A lone tryptophan sits in a loop of the target site, which also includes a lysine, a valine, loop aspartates and an arginine-rich helix. The target is a ribonuclease HII (UniProt B0R6T4), and the binders are a ranked series of antibody Fv variants. All structures and all gains or losses in binding are computed predictions, with no measurement to confirm them.

Target sequence: MARFGVDEAGKGPVLGSMFAAAVAGDPAAVPDGVADSKRLSADRRAELDDRVRASMRVGVAEVPVDRIDDPETDMNTLTVAAQADALGRVVADGMAGYVDAGDVNEQRFGRRVANRVAADVAVTAEHGADDEYDLVAAASIVAKVARDAHVDALAAAFDADIGSGYPSDSTTREFLAAYVREHGELPECARASWQTSRDALGAAEQSALDEF

Starting design: VH: EVQLVESGGGLVKPGGSLRLSCAASGFIFSDSEMSWVRQAPGKGLEWVGRIKSKMDNETTDYAAPVQGRFTISRDDSKNTLYLQMNSLKTEDTAVYYCTTEQQDEGYMFDFWGQGTLVTVSS VL: DVQMTQSPSSLSASVGDRVTITCRASQGISSALAWYQQRPGKAPNLLIYDASELEQGVPSRFSGSGSGTDFTLTISTLQPEDFATYYCQQANSFPLTFGQGTKVEIK

Binder residues are marked VH or VL and numbered sequentially along each chain, not by an antibody scheme. Each trial is compared with the working design, the highest-ranked variant up to that point.

## Trial 1: VH 33 and VL 55

What happens on changing VH glutamate 33 to arginine and VL glutamate 55 to glutamine? VH Glu33, in CDR-H1, lies near the like-charged target Asp74. VL Glu55, in CDR-L2, hydrogen-bonds to target Asn105 and forms salt bridges with Arg108 and Arg111.

Result: The pair is strongly disfavored by the calculation and is dropped. No reliable pose emerges. Losing the VL charge may outweigh any attraction to target Asp74, or arginine may not fit.

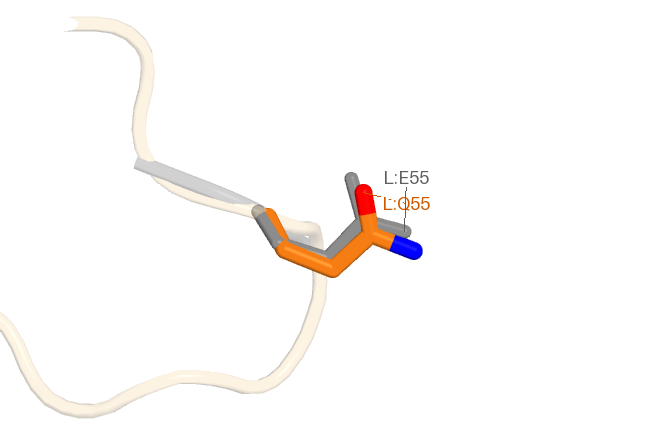
VL glutamate 55 to glutamine is shown with the old binder laid onto the new pose, the old side chain gray and the new one orange, while target residues, blue when present, are out of drawing range. Only one of the repeated predictions is pictured each time, with dashes for its possible hydrogen bonds; a bond that most other predictions lack is treated as absent in the text.

## Trial 2: VH 33 and 104

How does the design respond to changing VH glutamate 33 to methionine and VH aspartate 104 to glutamate? The former neighbors target Asp74, while the latter, in CDR-H3, rests against target Arg112 in a salt bridge.

Result: It ranks far lower and cannot be placed confidently, so the starting design stays. The longer acid may misalign the salt bridge, but either edit could be responsible.

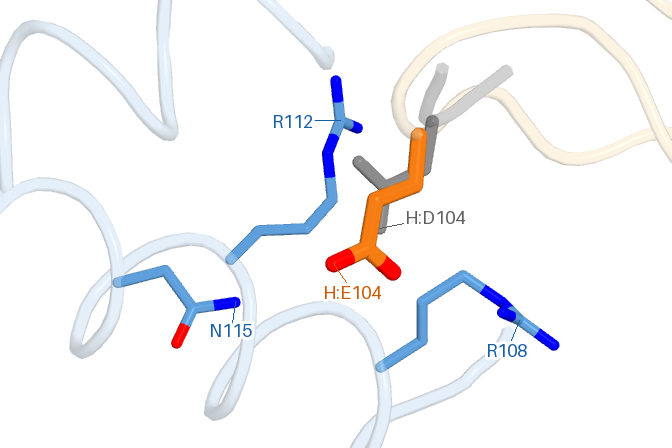
VH aspartate 104 to glutamate is shown with target Arg108, Arg112 and Asn115.

## Trial 3: VH 31

What comes of changing VH aspartate 31 to tyrosine? This CDR-H1 residue makes a salt bridge with target Lys11, and its backbone hydrogen-bonds to target Asn76.

Result: The edit is predicted to be harmful and is not kept. The pose is uncertain, plausibly because a bulky neutral ring cannot replace the charge pairing with lysine.

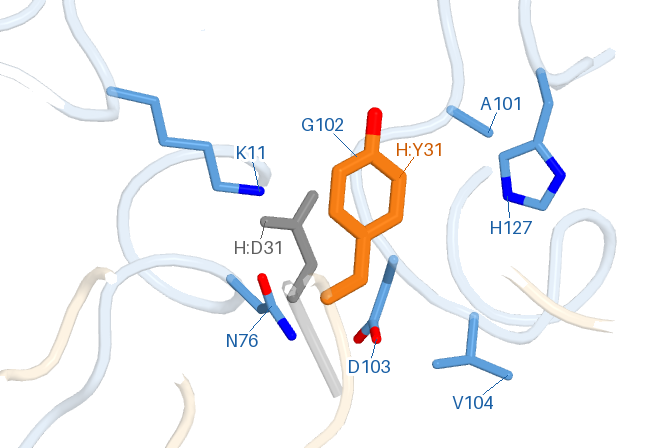
VH aspartate 31 to tyrosine appears among target residues including Lys11, Asn76, Val104 and His127.

## Trial 4: VH 33 and 108

What about VH glutamate 33 to tryptophan together with VH methionine 108 to tyrosine? The glutamate lies by target Asp74, and the methionine, in CDR-H3, only grazes target Arg108.

Result: The pair comes out ahead in the prediction and becomes the working design. VH Trp33 packs against target Asp74, while VH Tyr108 has no lasting target contact. VH Gln103 now meets target Asp74 and VH Asp104 meets target Arg108, though VL Glu55 loses its bridge to target Arg111. Trading repulsion for packing is a likely reason, but neither edit is tested alone.

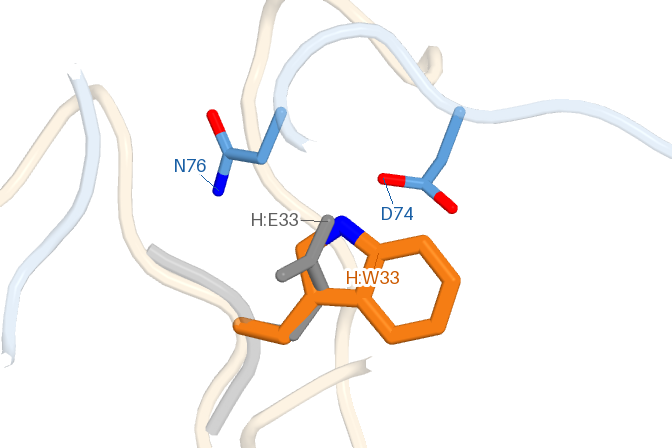
VH glutamate 33 to tryptophan is shown with target Asp74 and Asn76.

## Trial 5: VH 33

What is the effect of changing VH tryptophan 33 to tyrosine, where the indole lies against target Asp74?

Result: The variant ranks far lower, with no dependable pose, and tryptophan stays. Tyrosine is also neutral and aromatic, so the size or shape of the indole probably matters.

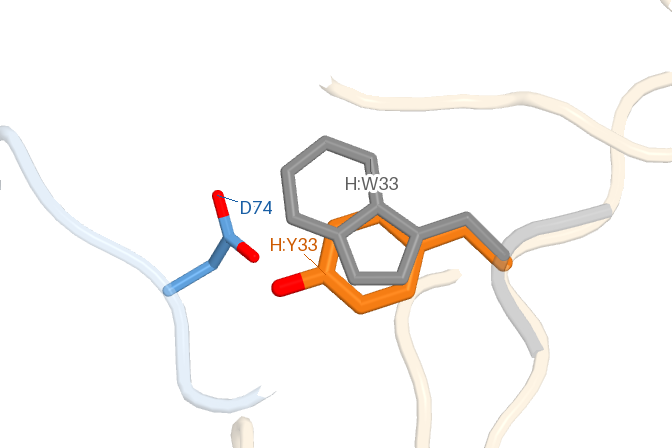
VH tryptophan 33 to tyrosine is drawn beside target Asp74.

## Trial 6: VH 27 and 57

How do VH phenylalanine 27 to valine and VH asparagine 57 to serine fare together? The CDR-H1 phenylalanine rests on target Val104, and the CDR-H2 asparagine just brushes target Ser193, Gln195 and Arg198.

Result: They come out far behind in the prediction and are discarded. No clear pose is found. Reduced hydrophobic cover for target Val104 is a reasonable suspect, though serine may contribute.

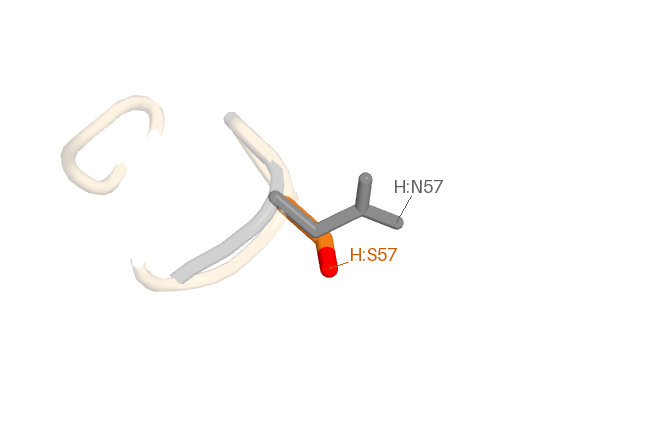
VH asparagine 57 to serine is shown with the old binder laid onto the new pose and no target residue within drawing range.

## Trial 7: VH 103

What follows from changing VH glutamine 103 to asparagine? This CDR-H3 residue leans on target Asp74, and its backbone hydrogen-bonds to target Arg112.

Result: The calculation strongly disfavors the edit, and glutamine remains. The pose is unresolved. Asparagine keeps the amide but is a carbon shorter, which suggests that reach matters.

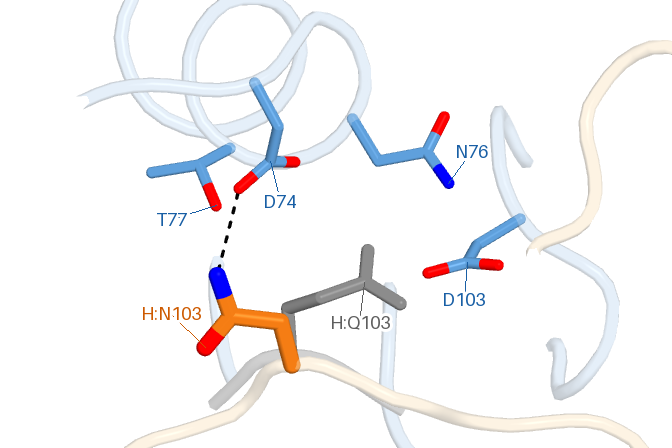
VH glutamine 103 to asparagine is shown with target Asp74, Asn76, Thr77 and Asp103.

## Trial 8: VH 56 and 103

What if the edits are VH aspartate 56 to lysine and VH glutamine 103 to aspartate? VH Asp56, in CDR-H2, touches target Asp74 despite their like charges and hydrogen-bonds to the backbone of target Met75. VH Gln103 contacts target Asp74 and Arg112.

Result: The pair is predicted to be very harmful and is set aside. Without a trustworthy pose the cause is open: lysine may forfeit the backbone bond, and the new aspartate may be too short or repel target Asp74.

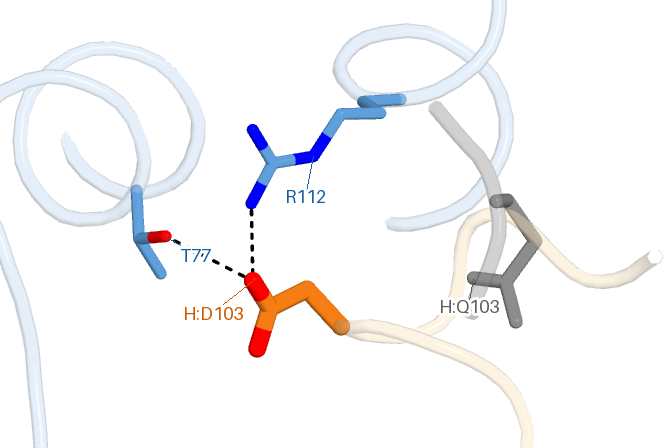
VH glutamine 103 to aspartate is shown with target Thr77 and Arg112, the old binder laid onto the new pose.

## Trial 9: VH 57 and VL 53

Where does the design rank after changing VH asparagine 57 to glycine and VL glutamate 53 to serine? The asparagine skims target Ser193, Gln195 and Arg198, and the CDR-L2 glutamate has no persistent target contact.

Result: It ranks higher, and both edits are carried forward. VH Gly57 only grazes target Arg198, and VL Ser53 finds no steady partner, so the contacts do not explain the gain.

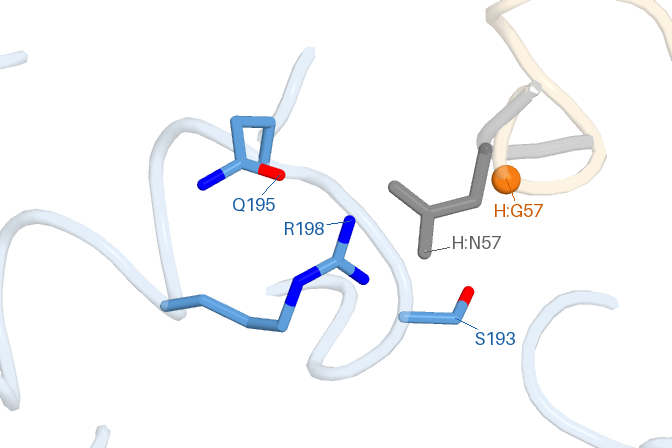
VH asparagine 57 to glycine appears with target Ser193, Gln195 and Arg198.

## Trial 10: VH 102

What does changing VH glutamine 102 to phenylalanine do? This CDR-H3 glutamine lies against target Arg108.

Result: The edit comes out behind in the prediction and is dropped. The ring still meets target Arg108, but the pose shifts. VH Asp31 loses its bonds to target Lys11 and Asn76, and VH Met55 leaves target Met75. New contacts with target His127, Gly12 and Gln195 apparently do not compensate.

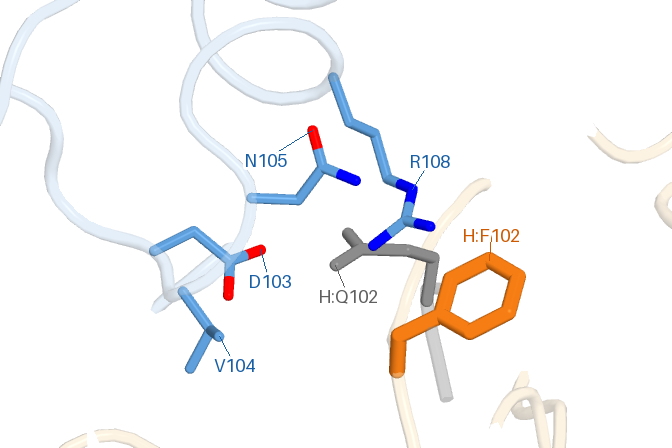
VH glutamine 102 to phenylalanine is shown with target Asp103, Val104, Asn105 and Arg108.

## Trial 11: VH 56

How does VH aspartate 56 to arginine fare? The aspartate touches target Asp74 and Met75 and hydrogen-bonds to the methionine's backbone.

Result: It ranks far lower, yields no reliable pose and is not kept. Although charge reversal looks attractive beside target Asp74, a short hydrogen-bond acceptor seems to suit this spot better, consistent with the lysine variant in trial 8.

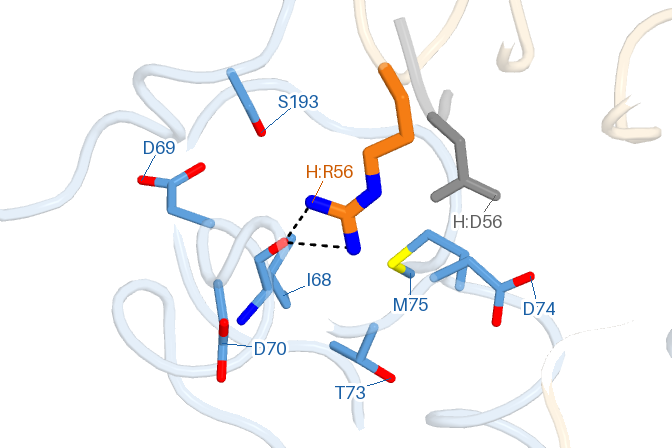
VH aspartate 56 to arginine appears among target residues including Thr73, Asp74, Met75 and Ser193.

## Trial 12: VH 102

What happens on changing VH glutamine 102 to glutamate, where the amide side chain rests on target Arg108?

Result: The edit is strongly favored by the calculation and joins the working design. VH Glu102 sits near the like-charged target Asp103, VH Gln103 loses a backbone bond to target Thr77, and VL Glu55 loses its bridge to target Arg108. These changes do not account for the gain, though added negative charge near the arginine-rich helix might.

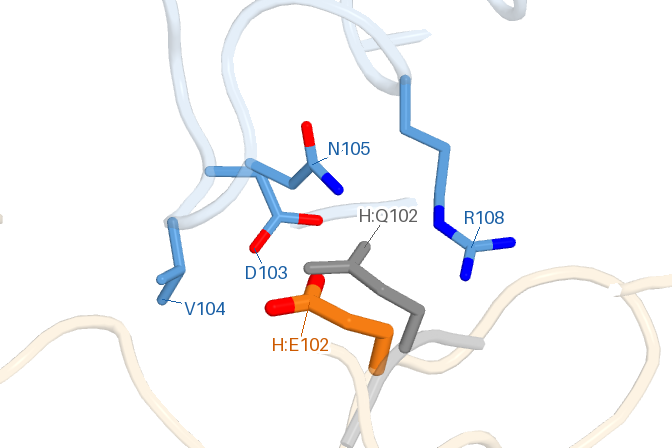
VH glutamine 102 to glutamate is shown with target Asp103, Val104, Asn105 and Arg108.

## Trial 13: VH 32 and 104

What about VH serine 32 to threonine with VH aspartate 104 to glutamine? The CDR-H1 serine brushes target Val104, while the aspartate forms salt bridges with target Arg108 and Arg112.

Result: The pair falls far behind in the prediction, and neither edit stays. VH Thr32 packs against target Val104, and VH Gln104 against target Thr77 and Arg112. The salt bridges vanish, as do hydrogen bonds from VH Gln103 to target Arg112 and VH Asp110 to target Asn105. The extra packing probably cannot repay these polar losses.

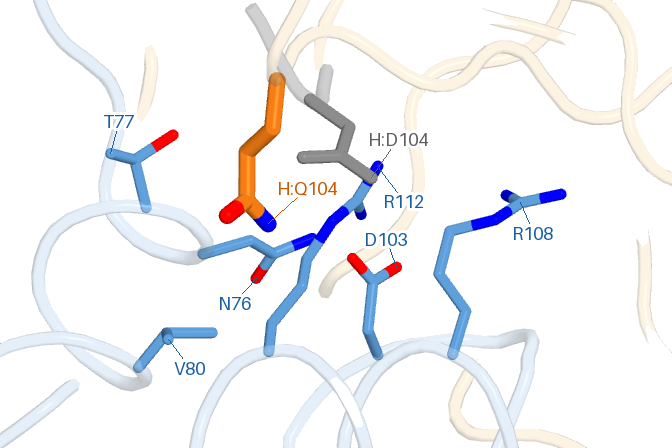
VH aspartate 104 to glutamine appears among target residues including Thr77, Arg108 and Arg112.

## Trial 14: VH 32 and 55

What comes of changing VH serine 32 to alanine and VH methionine 55 to tryptophan? The serine lightly contacts target Val104, and the CDR-H2 methionine nestles against target Lys11, Met75 and Trp194.

Result: Together they are predicted to be helpful, and both enter the working design. VH Ala32 still only skims target Val104, while VH Trp55 keeps the methionine's partners and adds target Gly12. The larger ring may fill this patch better, though the alanine's share is unknown.

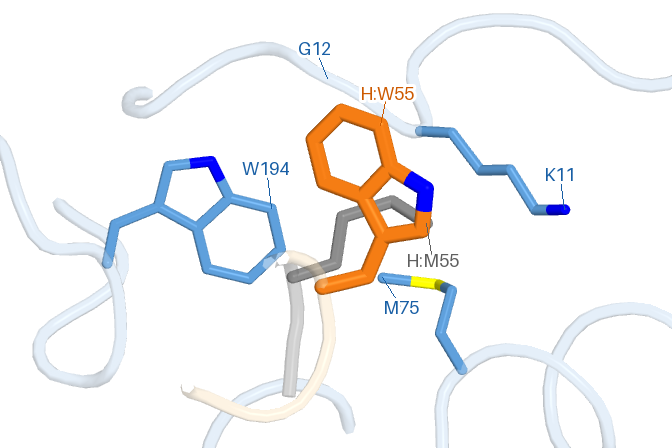
VH methionine 55 to tryptophan is shown with target Lys11, Gly12, Met75 and Trp194.

## Trial 15: VH 103

How does the design take VH glutamine 103 to threonine? The glutamine rests on target Asp74, with its backbone now bonded to target Thr77 and Arg112.

Result: It ranks lower, so glutamine is retained. Threonine keeps those contacts and adds a hydrogen bond to target Asp74, but VH Asp104 stops packing against target Arg108. With other contacts gained elsewhere, the cause is unclear; a short, branched side chain may strain the loop.

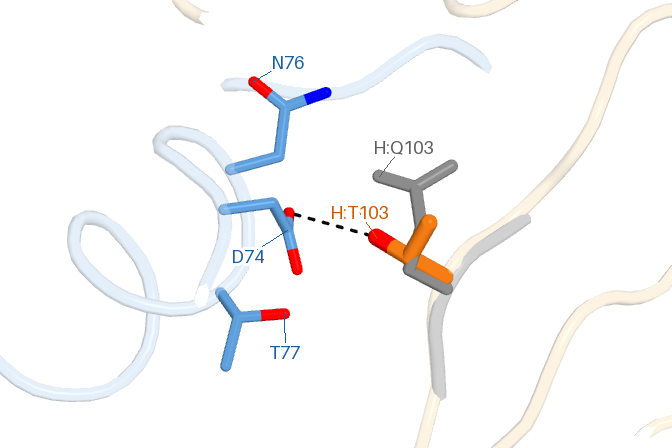
VH glutamine 103 to threonine is drawn with target Asp74, Asn76 and Thr77.

## Trial 16: VH 111 and VL 49

What follows from VH phenylalanine 111 to asparagine plus VL tyrosine 49 to glutamate? The CDR-H3 phenylalanine covers target Val104 and Asn105. The framework tyrosine lies against target Arg108 and hydrogen-bonds to Arg111.

Result: The calculation heavily disfavors the pair, which is discarded. VL Glu49 forms salt bridges with both arginines, but VH Asn111 scarcely reaches target Val104. VH Thr100 loses contact with that valine, and VH Trp55 with target Trp194. New charge pairs seem unable to replace the lost packing.

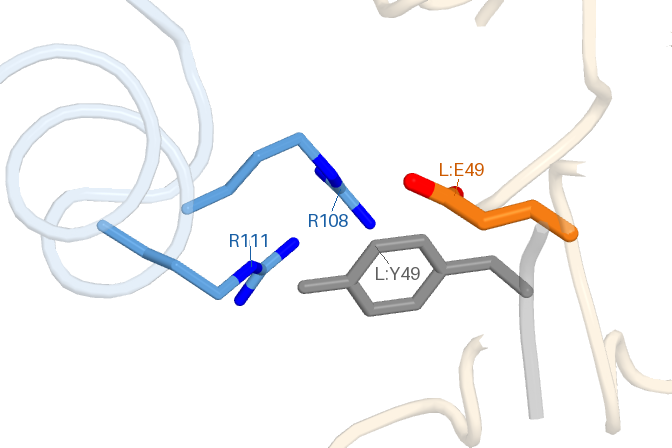
VL tyrosine 49 to glutamate is shown with target Arg108 and Arg111.

## Trial 17: VH 104

What is the effect of VH aspartate 104 to tryptophan? The aspartate both packs and pairs its charge with target Arg108 and Arg112.

Result: The variant ranks far lower, and aspartate stays. Tryptophan spreads across target Arg108, Arg111 and Arg112 but cannot form salt bridges, and VH Gln103 loses its backbone bond to target Arg112. This single edit supports the inference that a short acid suits the position.

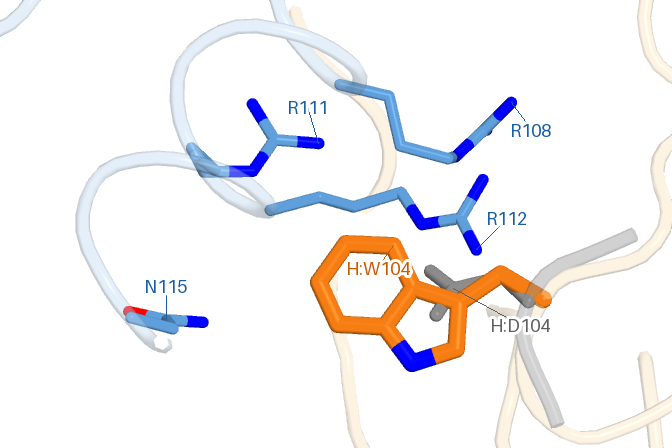
VH aspartate 104 to tryptophan appears with target Arg108, Arg111, Arg112 and Asn115.

## The design and its interface

The overall best is the design from trial 14, which ranks far above the start. It carries VH Ala32, Trp33, Trp55, Gly57, Glu102 and Tyr108, along with VL Ser53.

Final design: VH: EVQLVESGGGLVKPGGSLRLSCAASGFIFSDAWMSWVRQAPGKGLEWVGRIKSKWDGETTDYAAPVQGRFTISRDDSKNTLYLQMNSLKTEDTAVYYCTTEEQDEGYYFDFWGQGTLVTVSS VL: DVQMTQSPSSLSASVGDRVTITCRASQGISSALAWYQQRPGKAPNLLIYDASSLEQGVPSRFSGSGSGTDFTLTISTLQPEDFATYYCQQANSFPLTFGQGTKVEIK

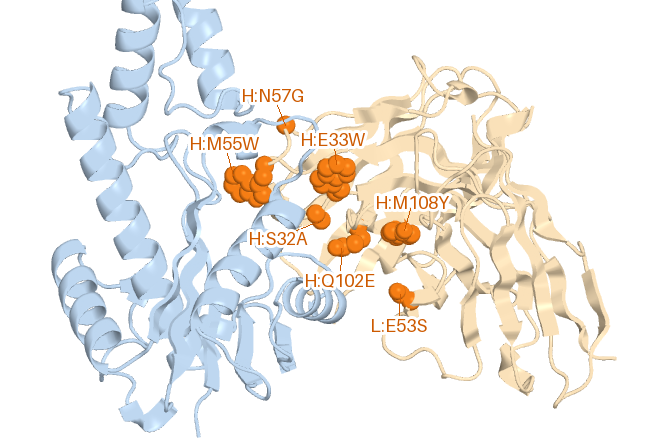
The whole final complex is shown with the target pale blue, the binder pale orange and side chains that differ from the start as orange spheres.

What does this target want from a binder? Along its arginine-rich helix, the predictions favor acids in CDR-H3. In the final model, VH Asp104 pairs with target Arg108 and Arg112, VH Glu102 with target Arg112, and VH Asp110 with target Arg108. VL Tyr49 and Glu55 add hydrogen bonds to target Arg111 and Asn105, respectively.

Around target Asp74 and Met75, they favor tryptophan at VH 33, glutamine at VH 103 and aspartate at VH 56. Near target Lys11, the preferred design pairs the charge with VH Asp31 and lays VH Trp55 across the patch reaching target Trp194. VH Phe27, Thr100 and Phe111 cover target Val104, although the evidence for both phenylalanines, as for VH Trp55, comes from paired edits.

The predictions argue against shrinking these aromatic residues, shortening VH Gln103, replacing the aspartates at VH 31, 56 and 104, or putting phenylalanine at VH 102. They also caution against judging an edit by one contact, since a favored design can hold like charges close together and a disfavored one can gain salt bridges.